# Editing a minibinder against a Bacteroidales Hint domain-containing protein

The starting design is a 68-residue minibinder whose two helices lie against strands and loops of its target, a Hint domain-containing protein from Bacteroidales. All structures and binding effects here, however plausible, are computed rather than measured.

Target sequence: MKIKTLFFTLLCLLVFNNSVRAQSSLATGTQITMANDTKKAIDEIVVGDIVLSFNIKDKVYEEDKVKSIEKIMYYRLVRVTLESGVQLTMTADYPIWAEKGWISVDPDQTSANGRNIDVKRCQIGDFVLFYNITSTDYIELSTIQGVMEPTQAYMIELEGRGTIIANGFLVGQKQ

Starting binder: EDILEALFNLSSPDKEYLYVLLQWALADLEASGGDPEDIRIVQKYIRRYEEHFRERRAERRRRRRGRR

On binder helix 1, E16, Q23 and W24 hydrogen-bond to the target backbone, and W24, A27 and D28 gather around target M148. Just before this helix, binder D14 forms a salt bridge with target R121. On helix 2, F53 rests against target I124, while R57 and R61 pair with target E83.

1. Q23->R, R56->K and R57->Q are together predicted to be strongly unfavorable for binding. In the starting design, Q23 hydrogen-bonds to the backbone of target G146, R56 grazes target Q123 and I124, and R57 pairs with target E83. Glutamine cannot keep that salt bridge, a plausible cost, but the variant has no reliable pose in which to check this.

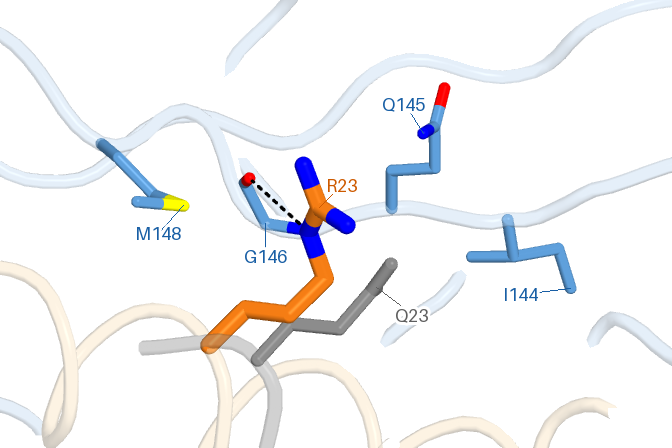
Q23->R near target I144, Q145, G146 and M148, with the old side chain gray, the new one orange and target residues blue. Dashes in these pictures mark polar contacts in a single prediction; only those that persist from model to model count as bonds in the text.

2. With Y17->P, S32->T and R56->Y, predicted binding goes down sharply. Y17 originally lies against target D106, whereas S32 has no lasting contact. No dependable placement emerges for the variant. Proline lacks a backbone amide hydrogen and may disrupt helix 1, although the edit at position 56 could also contribute.

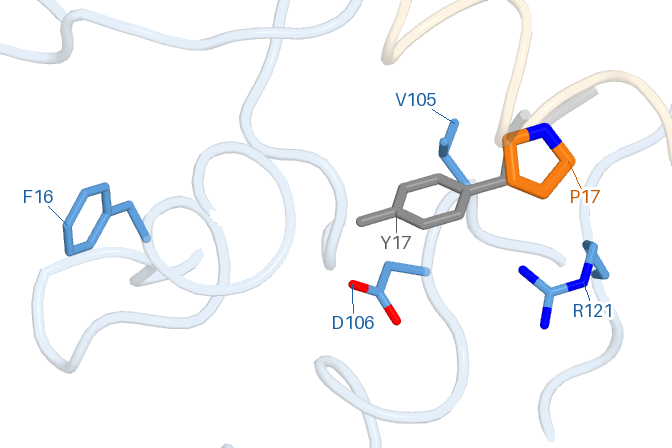
Y17->P with target F16, V105, D106 and R121.

3. The variant with Y19->R, A27->Q and F53->I has diminished predicted binding. R19 and Q27 gain hydrogen bonds to the backbone of target I144 and M148, respectively, but I53 loses hold of target I124. The binder shifts, and its E16 also loses its bond to that residue. The new bonds apparently fail to repay these losses.

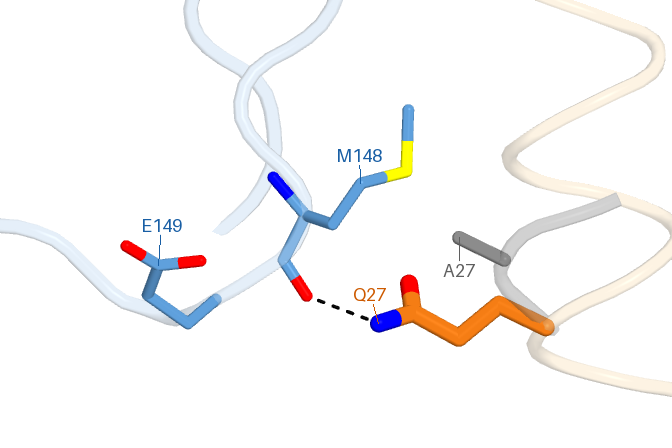
A27->Q with target M148 and E149.

4. Between the starting design and the variant with E1->K, E16->K and R56->E, the better predicted binder is by far the starting design. E1 has no stable partner, but E16 and R56 both lie by target Q123 and I124. Reversing their charges may disturb this patch, though the variant's position is too uncertain to tell.

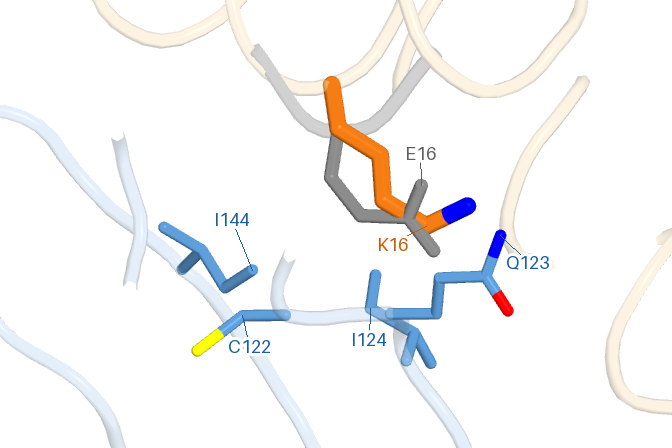
E16->K with target C122, Q123, I124 and I144.

5. With E16->K alone, the modelled grip on the target loosens greatly. This edit is enough to leave the binder without a credible pose. Glutamate fits against target Q123 and I144 and can accept a hydrogen bond from the backbone of target I124. Lysine is longer, positive and only a donor, so it probably cannot fill that role.

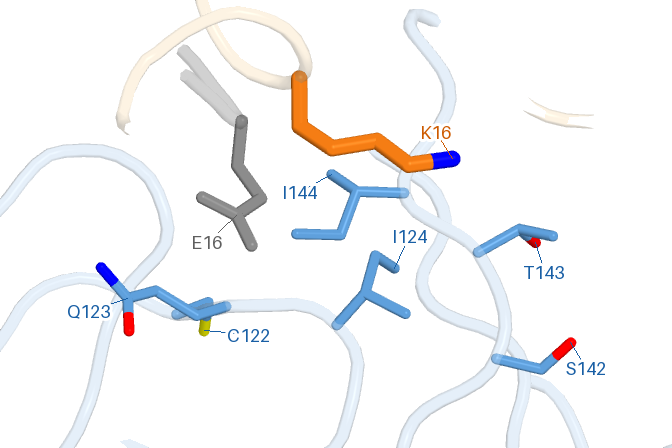
E16->K with target C122, Q123, I124, S142, T143 and I144.

6. As a result of D28->E, predicted affinity is gained. The glutamate keeps the contact with target M148 and also touches target T9, plausibly thanks to its extra methylene group. Elsewhere, binder R56 settles against target Q123, while binder W24 leaves target V78. This variant becomes the current lead.

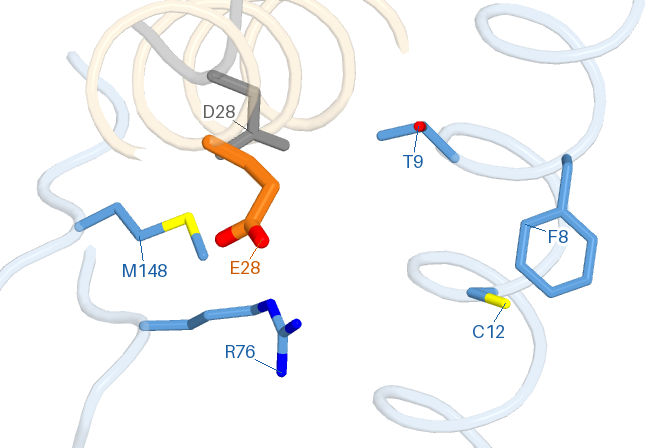
D28->E with target T9, R76 and M148.

7. E1->R, I41->L and R60->K are together predicted to be favorable. L41 nestles against target L6, which isoleucine only brushes. R1 loses a faint contact with target I3, and K60 gives up arginine's backbone bond to target G125 and salt bridge with target D126. Better hydrophobic fit may outweigh those losses, but no edit is tested alone. All three join E28 in the current lead.

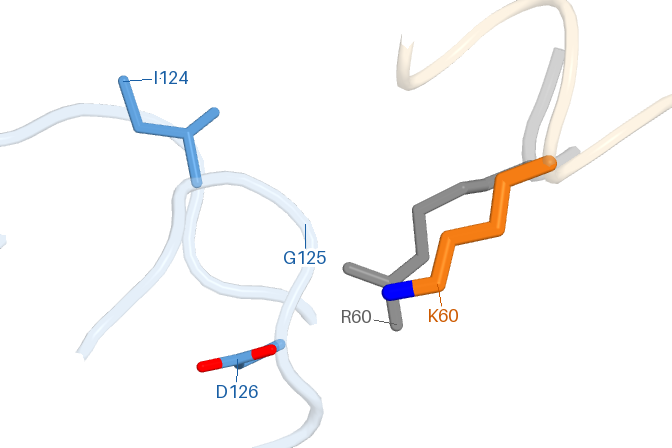
R60->K with target I124, G125 and D126.

8. After E28->L, L29->P and D38->T, computed binding goes down steeply. L28 still meets target M148, but P29 loses light contacts with target L6 and T9, and neither T38 nor binder L41 now presses against target L6. A proline within helix 1 and poorer packing against the target helix are both possible causes.

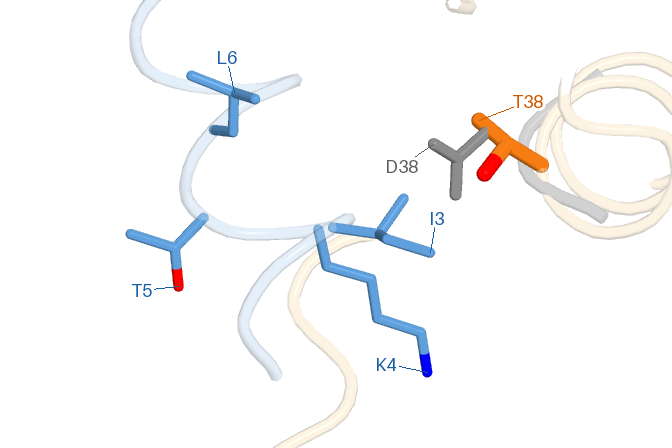
D38->T with target I3, K4, T5 and L6.

9. In the F53->L variant, predicted binding is greatly diminished. Phenylalanine lies against target I124, whereas with leucine the binder cannot be placed reliably. Both side chains are hydrophobic, so the size or flat face of the ring seems to matter.

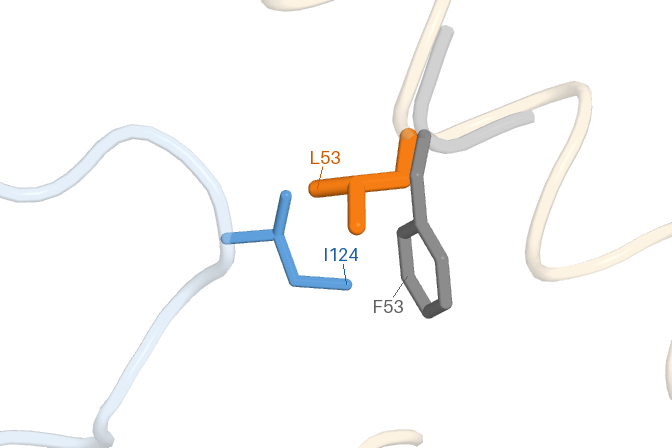
F53->L with target I124, the variant laid onto the earlier design's pose.

10. Of the current lead and the E16->Q variant, the lead is expected to bind much better. Glutamine retains the contacts with target Q123 and I144 and the bond to the backbone of target I124, though binder R56 loses its own bond there. So small a contact change hardly explains the drop. The negative charge may matter, perhaps by positioning R56.

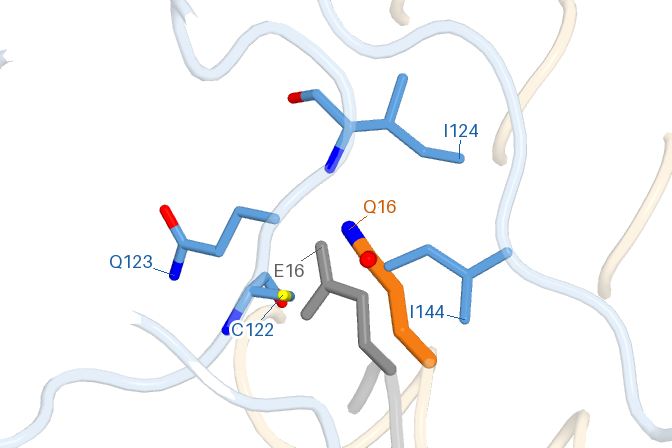
E16->Q with target C122, Q123, I124 and I144.

11. With E16->M, E28->D and K60->R, the predicted grip loosens. M16 touches target V105, R121, C122 and I144, but both it and binder R56 now lack the bond to the backbone of target I124. D28 trades target M148 for a salt bridge with target R76, and R60 pairs with target E140. These additions may cushion the loss of glutamate at position 16 without making up for it.

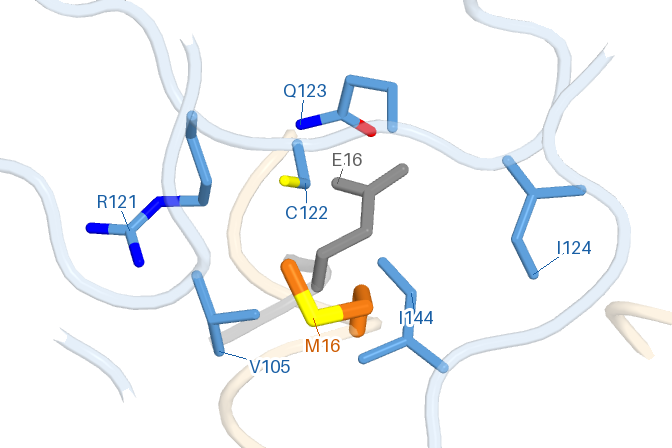
E16->M with target V105, R121, C122, Q123, I124 and I144.

12. As a result of R56->Y, predicted affinity is lost. Arginine contacts target Q123 and hydrogen-bonds to the backbone of target I124, whereas tyrosine merely leans on I124. Binder R57 also loses a salt bridge with target E140. Although binder Y17 and Y19 gain contacts, the polar network around arginine appears more valuable.

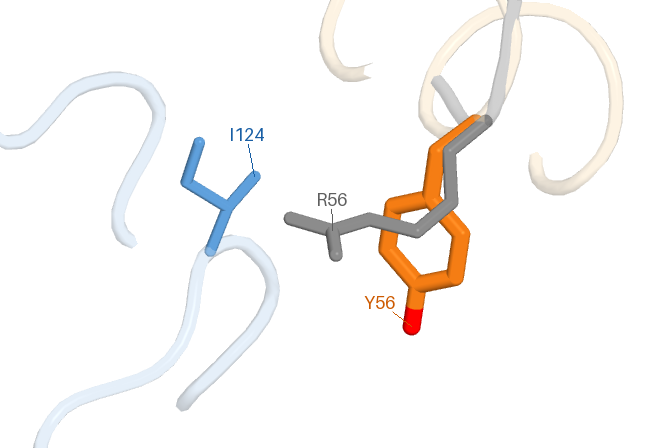
R56->Y with target I124, the old binder laid onto the new pose.

13. The computed effect of I3->P, A31->R and R64->N is favorable. Binder position 3 moves from target F7 to target I3, position 31 stays off the interface, and N64 gives up contact with target F127. Binder Q23 gains a bond to the backbone of target I144. This proline sits in a loop, which it may usefully stiffen, though its share of the benefit is unknown. All three edits enter the current lead.

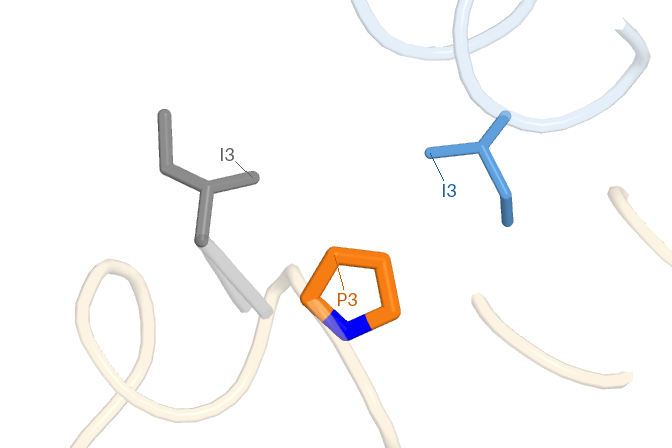
Binder I3->P with target I3, the old binder laid onto the new pose.

14. With P3->V, Y19->H and F53->M, predicted binding goes far down. V3 loses contact with target I3, while H19 still skims target I144 and M53 still meets target I124. The pose shifts, however, removing the bonds from binder Q23 to target I144 and from binder R56 to target I124. Loss of the ring at position 53 is a reasonable suspect, given variant 9.

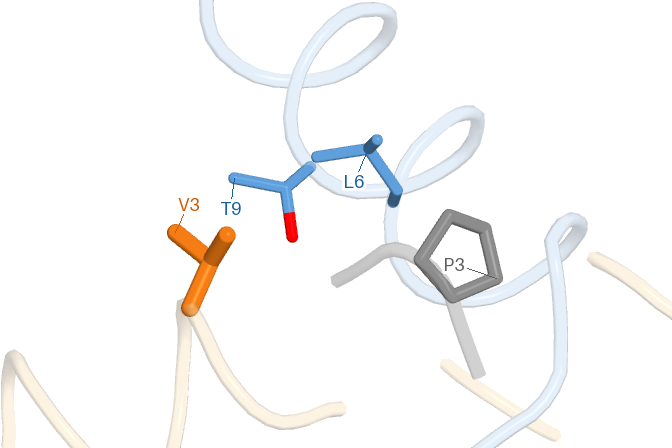
P3->V with target L6 and T9, the old binder laid onto the new pose.

15. The variant carrying P3->V, L7->M and L41->Y shows diminished modelled binding. V3 contacts target F7 instead of target I3, M7 remains without a regular partner, and Y41 lies more firmly on target L6 than leucine does in the current lead. These contacts do not explain the decline.

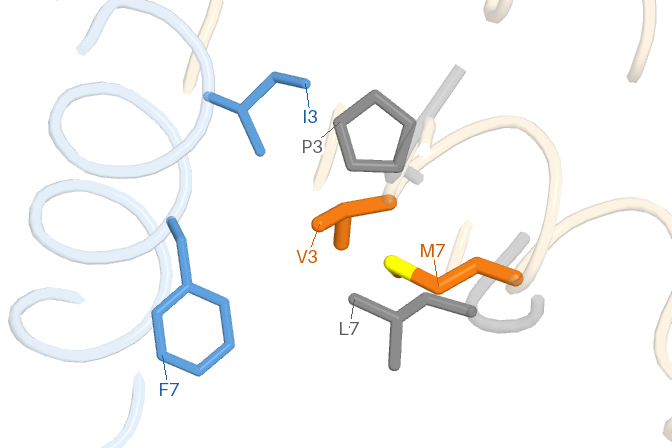
P3->V and L7->M with target I3 and F7.

16. With Q23->V, D38->E and R57->G, the expected grip loosens severely. V23 touches target G146 and M148 but cannot make glutamine's hydrogen bonds. G57 forfeits salt bridges with target E83 and E140 and may destabilize helix 2. E38 adds contact with target T5 and a bond to the backbone of target L6, apparently too little to compensate.

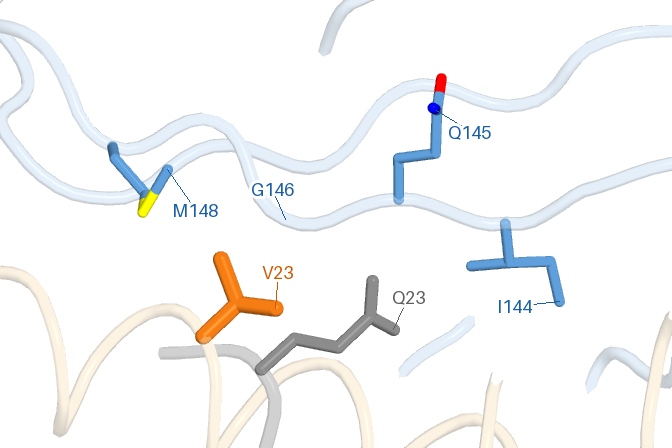
Q23->V with target I144, Q145, G146 and M148.

The best design overall is variant 13, which is predicted to bind far better than the start. It carries E1->R, I3->P, D28->E, A31->R, I41->L, R60->K and R64->N.

Final binder: RDPLEALFNLSSPDKEYLYVLLQWALAELERSGGDPEDIRLVQKYIRRYEEHFRERRAEKRRRNRGRR

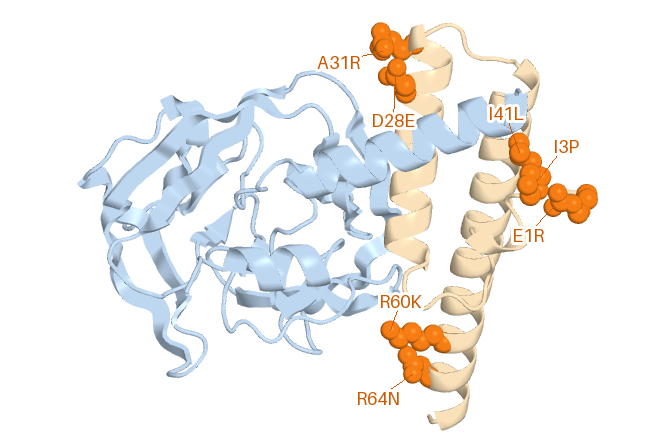
The final complex, with the target pale blue, the binder pale orange and side chains that differ from the start as orange spheres.

Against this target, the predictions favor surrounding target I124 with a glutamate at binder position 16, a phenylalanine at 53 and an arginine at 56. Single edits support each choice, as they do glutamate over aspartate at 28, beside target M148. Binder Q23 supplies hydrogen bonds to the target backbone and R57 supplies positive charge for target E83 and E140, though both are tested only in combinations. Binder W24, bonded to the target strands, and the salt bridges of binder D14 and R61 look important from their contacts alone.

Along the target helix, the favored design offers the nonpolar binder residues P3, L4, L21 and V42, with L41 nearby. The predictions argue against removing the charge at 16 or the ring at 53 and, less directly, against proline or glycine within the helices. They also disfavor trading the hydrogen bonds to target I124 for extra contacts elsewhere.